The binder covers a largely helical patch on a carrier domain-containing protein from Micromonosporaceae. This surface mixes nonpolar side chains with small polar ones, and acidic residues lie along its edge.

The target sequence is MVTLSLGGCMTATWNDSFVQALREQLPELPGEDVLTPATDLYELGLDSLRSVQLLLALEDAWDISIPDDMLTADTFRTPGSIWTLVQTVDAQQHQASRDS

The starting design, a 90-residue minibinder, is SAYIAYKVREIYRVIETGDEEAYREIKRFAKRNIRPFLREYDRLAAIIAAGGGLYYEALREYRAVEPVANPLKQAYYDLIMAHGARRRAQ

The predicted pose of the binder on its target:
């Protein structure tokens, strides 16, 4: 996945599929907004129902099954924590038998 | 549907008891029923966005299933959060 640098300050390391999944659950995320790893998704309207939809969409998109003990409410607060979780589980479940 | 409503109540019963075997079984049930809903929602949403000849049928179907799906989604959220907390405490 190629990282896109926004403004040259910080590097966000996610792809378009991840951003699309977030945008589908958060209508307050307009196309001109700069999404950062620290953006507070609860302030943008993320709730338990949307979190479930997001979680399952990400599991489907990456073909992963996220263990419950890696999830807290804080996991869903920011794109950074969600992306880190997805990458961690993806690596664990798709290691040596698939090219990264 | 009455079946989904029954299963939602079973989820909350499992949350309260903390029975690990029942937890595995009911979690598998919830994923099997929610994940197909999300795939179908994505498919219906694409038809709706395209605005073609299936638009109104897709929209009607989308709106008909959402009220049954939401209680199951909430129960699934509560299930995974409760189970995660128990696992971390052990």
């Amino acid at each position: 996945m190629v990282t896109l640098s926004l403004g040259g300050c910080m590097t966000a390391t996610w792809n378009d599929s991840f951003v699309q999944a977030l945008r589908e659950q958060l209508p307050e995320l307009p196309g001109e907004d700069v999404l950062t790893p620290a953006t507070d998704l609860y302030e943008l309207g993320l709730d338990s129902l949307r979190s479930v939809q997001l979680l399952l969409a990400l599991e489907d998109a990456w073909d992963i099954s996220i263990p419950d003990d890696m999830l807290t409410a804080d996991t869903f607060r920011t794109p950074g924590s969600i992306w880190t979780l997805v990458q961690t589980v993806d690596a664990q479940q798709h290691q040596a038998s698939r090219d990264s | 549907s009455a079946y989904i409503a029954y299963k939602v109540r079973e989820i909350y019963r499992v949350i309260e008891t903390g029975d690990e075997e029942a937890y595995r079984e009911i979690k598998r049930f919830a994923k099997r029923n929610i994940r197909p809903f999300l795939r179908e929602y994505d498919r219906l949403a694409a038809i709706i966005a395209a605005g073609g000849g299936l638009y109104y049928e897709a929209l009607r179907e989308y709106r008909a299933v959402e009220p049954v799906a939401n209680p199951l989604k909430q129960a699934y959220y509560d299930l995974i959060m409760a189970h995660g907390a128990r696992r971390r405490a052990q």

Every structure and every effect on binding described here is predicted by computation, not measured. The binder's second helix meets target L56 and the acidic E59, D60 and D68, while its third runs past target S48, L49, V52 and Q53 and on to F76. Substitutions are always in the binder. Each mutant is made from the incumbent, the best design so far, and its substitutions are kept only if it outranks that design.

Is K31F/Y77V predicted to strengthen or weaken binding? It is predicted to weaken it greatly. Binder K31 only grazes target S65, but the ring of Y77 rests against target S48, S51 and V52. The mutant has no reliable docking arrangement, so its contacts are unknown. Valine is probably too short to fill the ring's place, though the phenylalanine at 31 may share the blame.

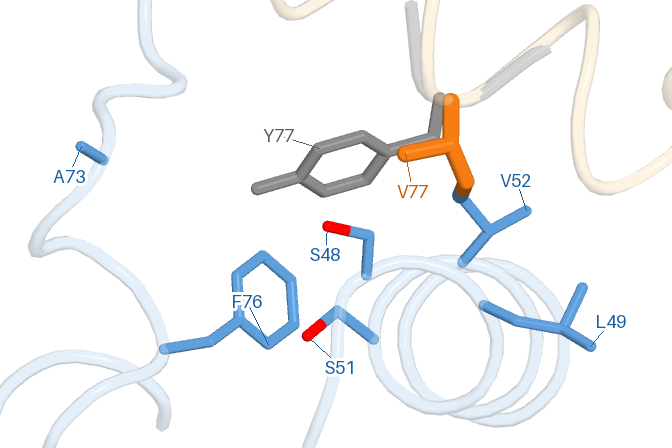
Y77V near target S48, S51 and V52, with the old side chain gray, the new one orange and target residues blue. The close-ups each come from a single predicted structure, whose polar contacts are dashed; a bond that most other predictions lack is treated as absent in the text.

Is predicted binding enhanced by K31R/M81Q? No, it is sharply diminished, and again the binder cannot be placed with confidence. Binder M81 lies against target T72 and F76, where its flexible, nonpolar chain suits the aromatic ring. Glutamine is similar in length but brings an amide that needs hydrogen-bond partners. That is a plausible cost, although the arginine at 31 cannot be cleared.

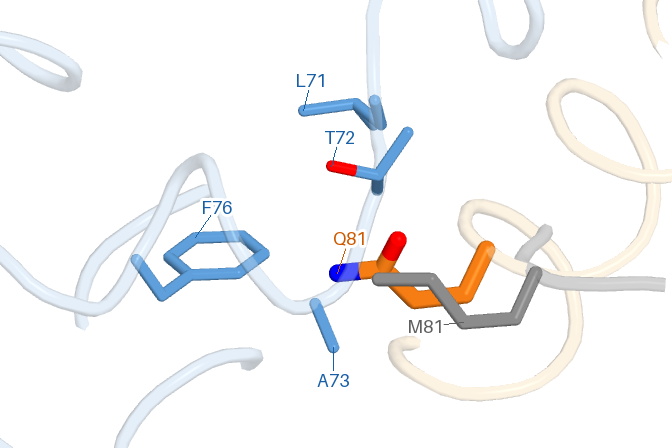
M81Q, laid onto the earlier design's pose, near target T72 and F76.

Is K27G/K73W worth pursuing for binding? No, it is expected to bind far worse, with no convincing bound structure. Binder K27 forms a salt bridge with target D68, and K73 lies along target V52 and Q53, hydrogen-bonding to the latter. Glycine removes the bridging charge and tends to loosen a helix, while tryptophan puts a rigid bulk where a slender chain fitted. Either could matter.

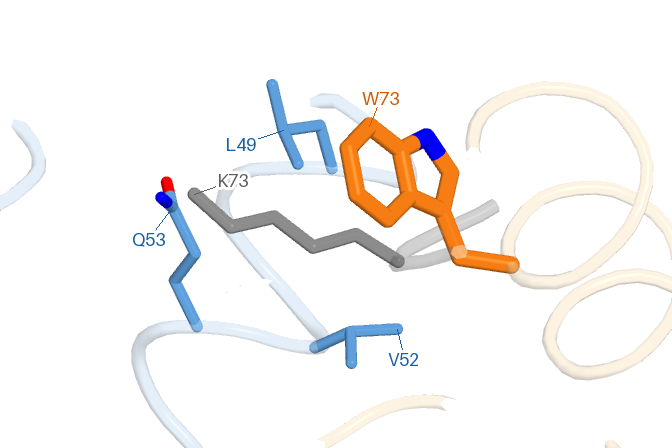
K73W near target L49, V52 and Q53.

True or false: K27D/R88N is predicted to bind less tightly than the incumbent. True. The aspartate at binder 27 sits close to target D68, turning a salt bridge into a meeting of like charges. Binder R88 hydrogen-bonds to the backbone of target D69 and L71, whereas asparagine merely brushes T72. Binder R39 gains a bridge to target E59, but packing against target L49, L56 and D68 thins elsewhere. Repulsion is a likely contributor.

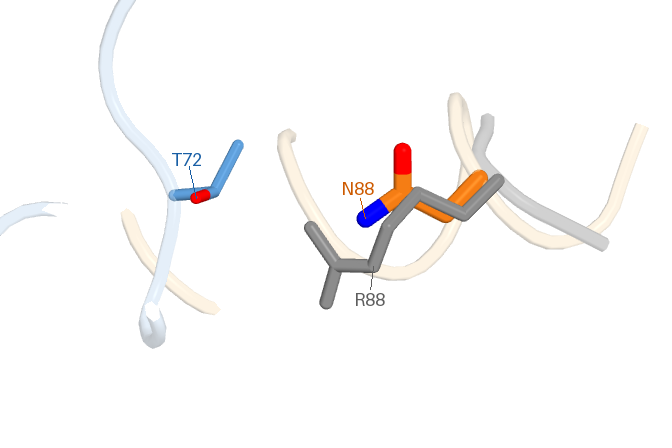
R88N near target T72, with the old binder laid onto the new pose.

Would R39I/Y77F strengthen or weaken binding? The prediction is a large weakening. Binder R39 pairs with target D60, while isoleucine makes no lasting contact. Phenylalanine at 77 still packs against target S48 and V52 but, lacking the tyrosine hydroxyl, no longer meets S51. A new hydrogen bond from binder D42 to target Q53 does not compensate, and the lost charge cannot be separated from the lost hydroxyl.

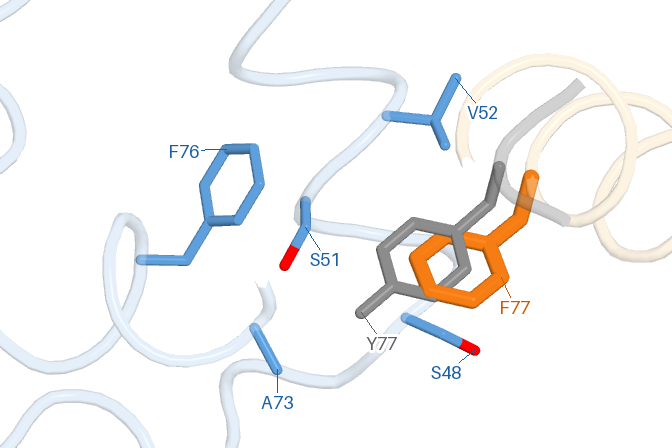
Y77F near target S48, S51 and V52.

Does R39K/I80Y enhance modelled binding? No, it diminishes it greatly. Lysine keeps the positive charge at binder 39, yet it lies against target L56 instead of bridging to D60, so matching a charge does not guarantee matching a contact. Tyrosine at 80 keeps the isoleucine's packing on target D68 and adds L71, while binder Q74 leaves target L49. The larger ring may be an awkward fit.

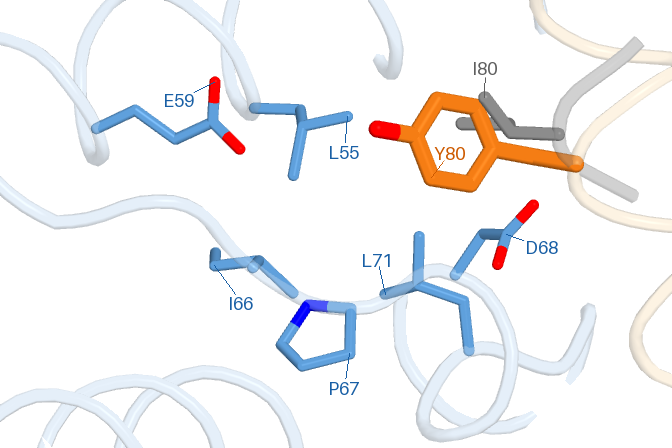
I80Y near target L55, D68 and L71.

Is E16A/F29W worth pursuing? Yes, it is predicted to bind better, and it becomes the incumbent. Neither binder position holds a steady contact with the target before or after, and binder L38 even loses its packing on target L56. The contacts do not explain the gain. Alanine favors helices and tryptophan could alter internal packing, so an effect on the binder's own fold is possible.

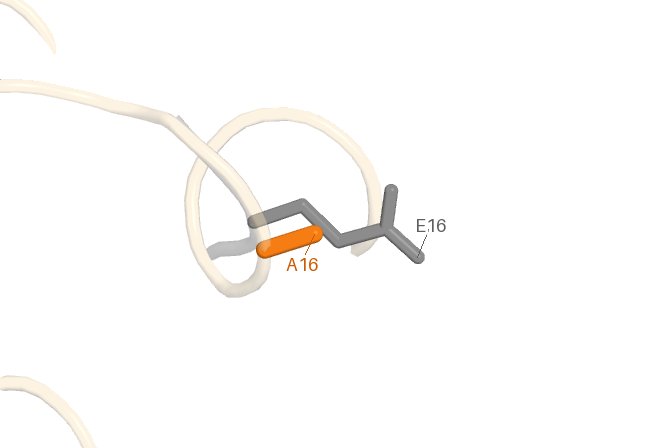
E16A, with no target residue close enough to be drawn.

True or false: K31W/R35E should bind less tightly than the incumbent. True, and by a wide predicted margin, with no dependable placement on the target. In the incumbent, binder K31 hydrogen-bonds to target S65. Binder R35 packs against target L56, hydrogen-bonds to its backbone and bridges to E59 and D60. Glutamate would face those acids with their own charge, and tryptophan removes another positive charge nearby, so electrostatics is a reasonable suspect.

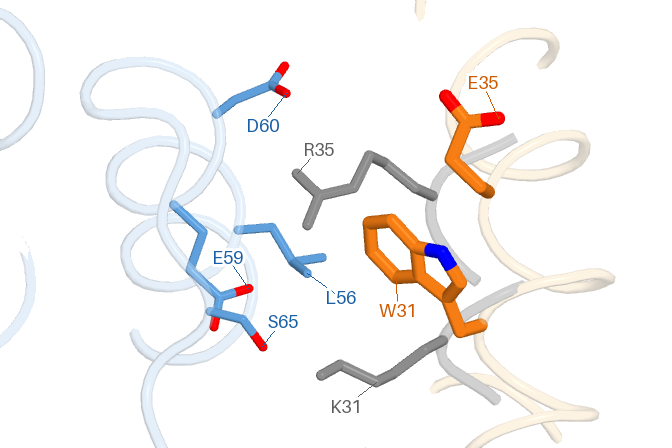
R35E and K31W, laid onto the earlier design's pose, near target L56, E59, D60 and S65.

Is K27S/R87P predicted to strengthen binding or weaken it? It is predicted to weaken it markedly. Binder K27 and R87 form salt bridges with target D68 and D69, respectively. Serine hardly reaches D68, and proline, which also disrupts helices, has no steady partner. Binder I80 and H83 lose their contacts with target D68 too, suggesting that the grip on this whole acidic corner slackens.

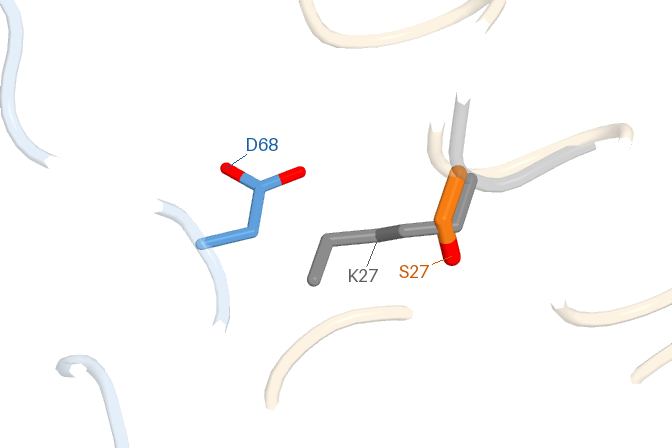
K27S near target D68, with the old binder laid onto the new pose.

Is computed binding enhanced by Y41M/R88A? Yes, and both substitutions join the incumbent. Binder 41 stays clear of the target, and alanine at 88 gives up the arginine's hydrogen bonds to the backbone of target D69 and L71. Elsewhere, binder Y23 gains a hydrogen bond to target D68, K31 settles against target L56 and L38 against target Q53, while Q74 and I80 lose packing on target L49 and L71. This rearrangement may underlie the gain. R88 appears dispensable, which points toward K27D as the larger problem in K27D/R88N.

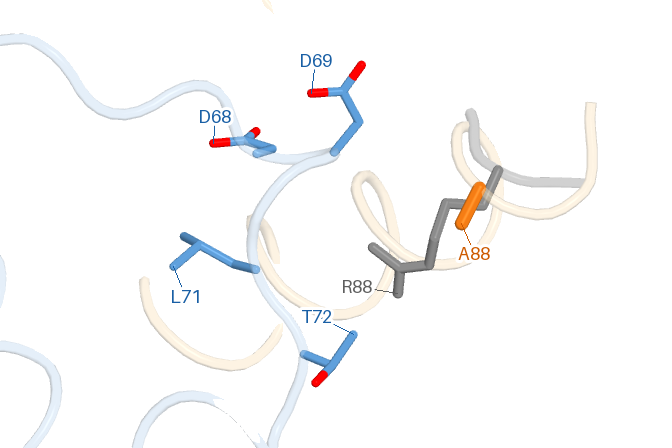
R88A near target D68, D69, L71 and T72.

Does R35N/Y77S merit pursuing? No, it is modelled to bind far worse, and no trustworthy complex emerges. Binder R35 bridges to target E59 and D60, which a short, neutral asparagine cannot do. Serine at 77 removes the ring that covers target S48, S51 and V52. Both positions have fared badly before, though always alongside another substitution.

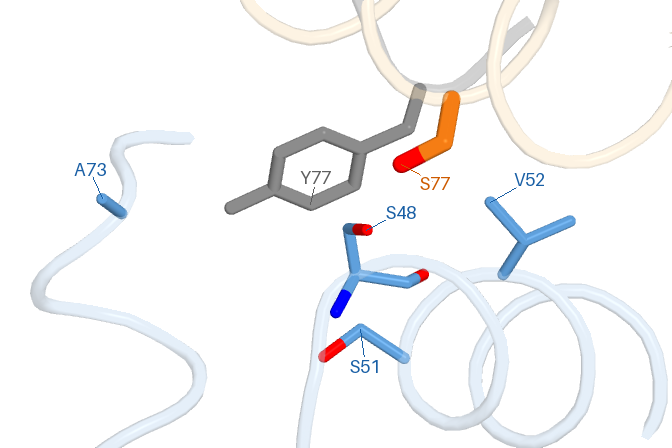
Y77S, laid onto the earlier design's pose, near target S48, S51 and V52.

True or false: Y23H/P36R is expected to bind less tightly than the incumbent. False; it is predicted to bind more tightly and takes over as incumbent. Histidine at binder 23 preserves the tyrosine's hydrogen bond to target D68, and binder I80 regains its packing on target L71. Position 36 has no steady target contact with either residue. Replacing proline may steady the second helix, and arginine adds positive charge toward an acidic partner, but neither substitution can be credited alone.

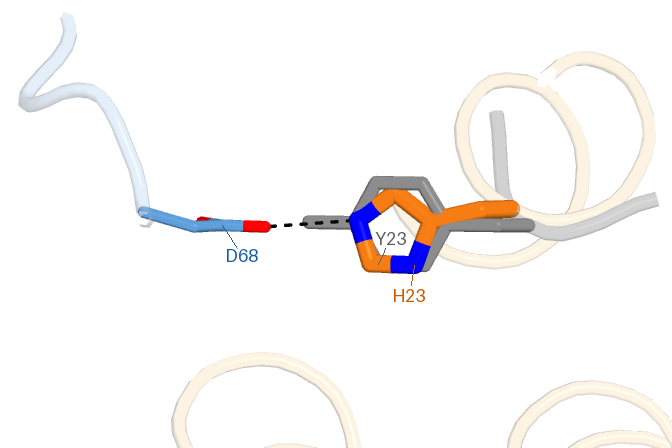
Y23H near target D68.

Should N70L/I80K strengthen or weaken binding? It is predicted to weaken it. Leucine at binder 70 packs against target L49, as asparagine does. Lysine at 80 retains the contacts with target D68 and L71, reaches L55 and adds a salt bridge to D68. The richer contacts do not account for the decline. One possibility is that partly burying a charge beside leucines costs more than the bridge repays.

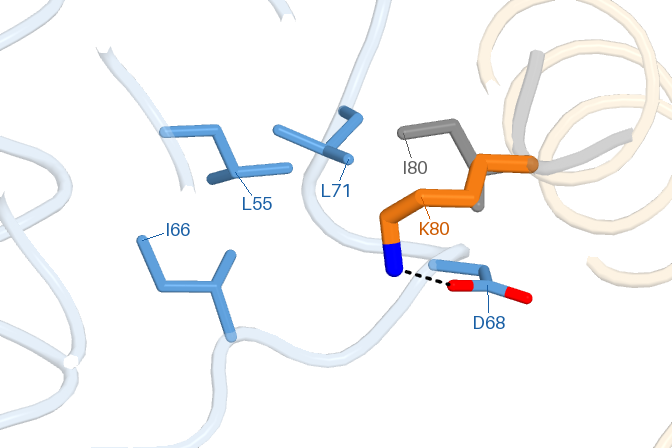
I80K near target L55, I66, D68 and L71.

Is binding enhanced by H23K/I34N? No, the prediction falls steeply and leaves the binder's position uncertain. Binder H23 hydrogen-bonds to target D68, and I34 packs against target L56. Lysine could in principle pair with the aspartate, whereas asparagine is a poor partner for leucine and a weaker helix former. That makes position 34 the likelier cause, by inference only.

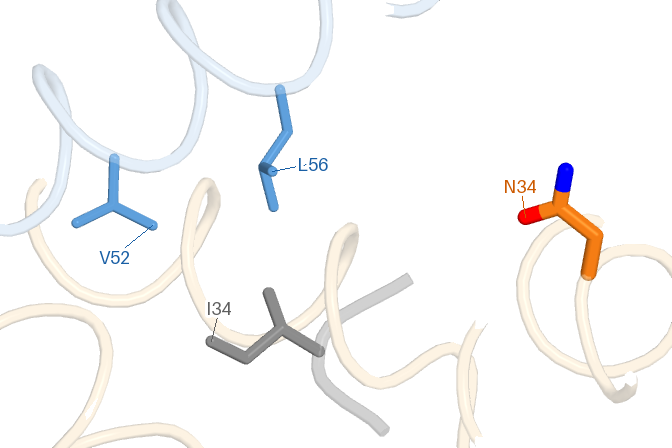
I34N, laid onto the earlier design's pose, near target V52 and L56.

Is N70E/H83R worth pursuing? No, it is computed to bind worse. Glutamate at binder 70 keeps the contact with target L49 but sets a charge beside a nonpolar side chain. Binder H83 both packs against target D68 and hydrogen-bonds to it, while arginine keeps only the packing, despite its complementary charge. The histidine's compact geometry may matter more here than charge alone.

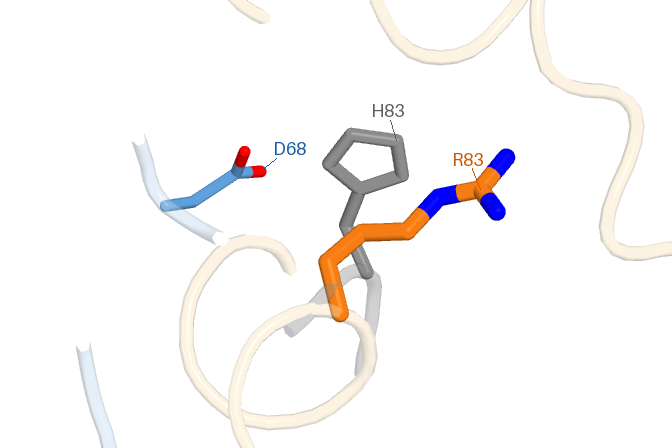
H83R near target D68.

True or false: K31R/I34P is predicted to bind less tightly than the incumbent. True, far less tightly, and without a credible docked structure. Binder K31 now packs against target L56 and bridges to E59, with I34 also resting on L56. Proline in the middle of the helix could distort this entire stretch. Still, every mutant that replaces K31 has fared badly, so even arginine cannot be assumed harmless.

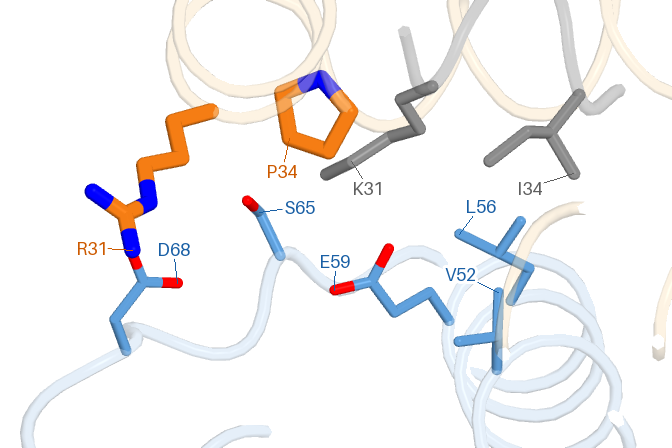
K31R and I34P, laid onto the earlier design's pose, near target V52, L56 and E59.

Does K73F/H83E strengthen or weaken predicted binding? It weakens it severely. Phenylalanine at binder 73 packs against target L49 and Q53 but cannot supply the lysine's hydrogen bond to Q53. Glutamate at 83 stays against target D68, losing the histidine's hydrogen bond and bringing a like charge. The added nonpolar contact seems a poor trade for these polar interactions.

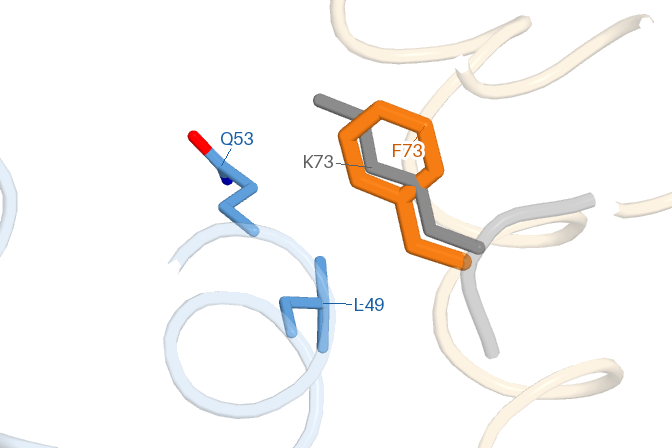
K73F near target L49 and Q53.

Is modelled binding enhanced by L38K/H83E? No, it is greatly diminished. Binder 38 exchanges the leucine's packing on target Q53 for contact with L56 and a salt bridge to D60, which looks favorable. Glutamate at 83, however, is left only skimming target D68. H83E appears in both this mutant and the previous one, making it a natural suspect, although it is never tested alone.

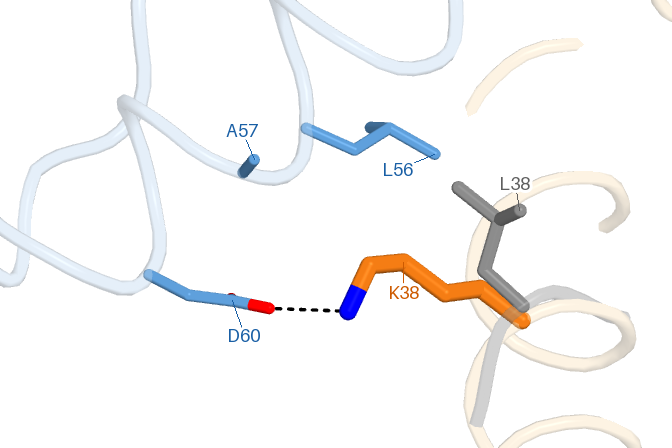
L38K near target L56, A57 and D60, with the old binder laid onto the new pose.

The best design overall carries E16A/Y23H/F29W/P36R/Y41M/R88A. It is predicted to bind far better than the starting design, and its interface is modelled with confidence. Of the substituted residues, only H23 holds a steady contact with the target.

Its sequence is SAYIAYKVREIYRVIATGDEEAHREIKRWAKRNIRRFLREMDRLAAIIAAGGGLYYEALREYRAVEPVANPLKQAYYDLIMAHGARRAAQ

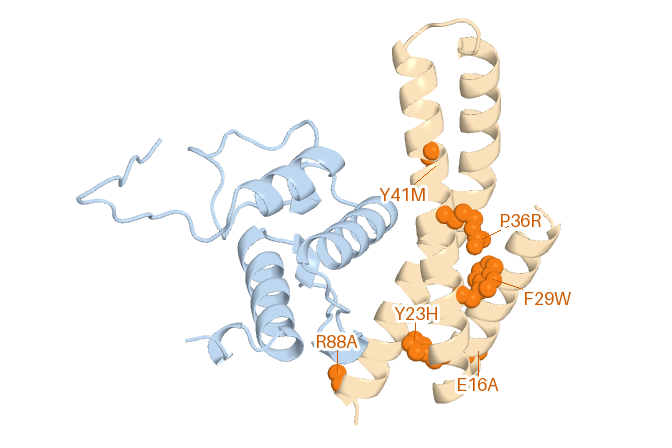
The whole final complex, with the target pale blue, the binder pale orange and side chains that differ from the start as orange spheres.

The predictions favor a binder that covers the target's nonpolar residues and meets the surrounding acids with well-placed positive charges and hydrogen-bonding groups. On the second helix, that means lysine at 27 for target D68, lysine at 31 and arginine at 35 for the acidic E59 and D60 edge, and a nonpolar isoleucine at 34 against target L56. Histidines at binder 23 and 83 hydrogen-bond to target D68, and arginine at 87 pairs with target D69. On the third helix, the favored residues are tyrosine at 77 over target S48, S51 and V52, lysine at 73 for target Q53, isoleucine at 80 beside target L71 and methionine at 81 against target F76.

The predictions argue against acids facing the target's acids, prolines in the contacting helices, and shrinking the ring at 77 or putting polar groups at the nonpolar contacts. Extra contacts alone are no assurance of a gain, and the improvements come from mutants that leave the central contact residues intact. Because all substitutions come in pairs, each preference for a single position remains an inference.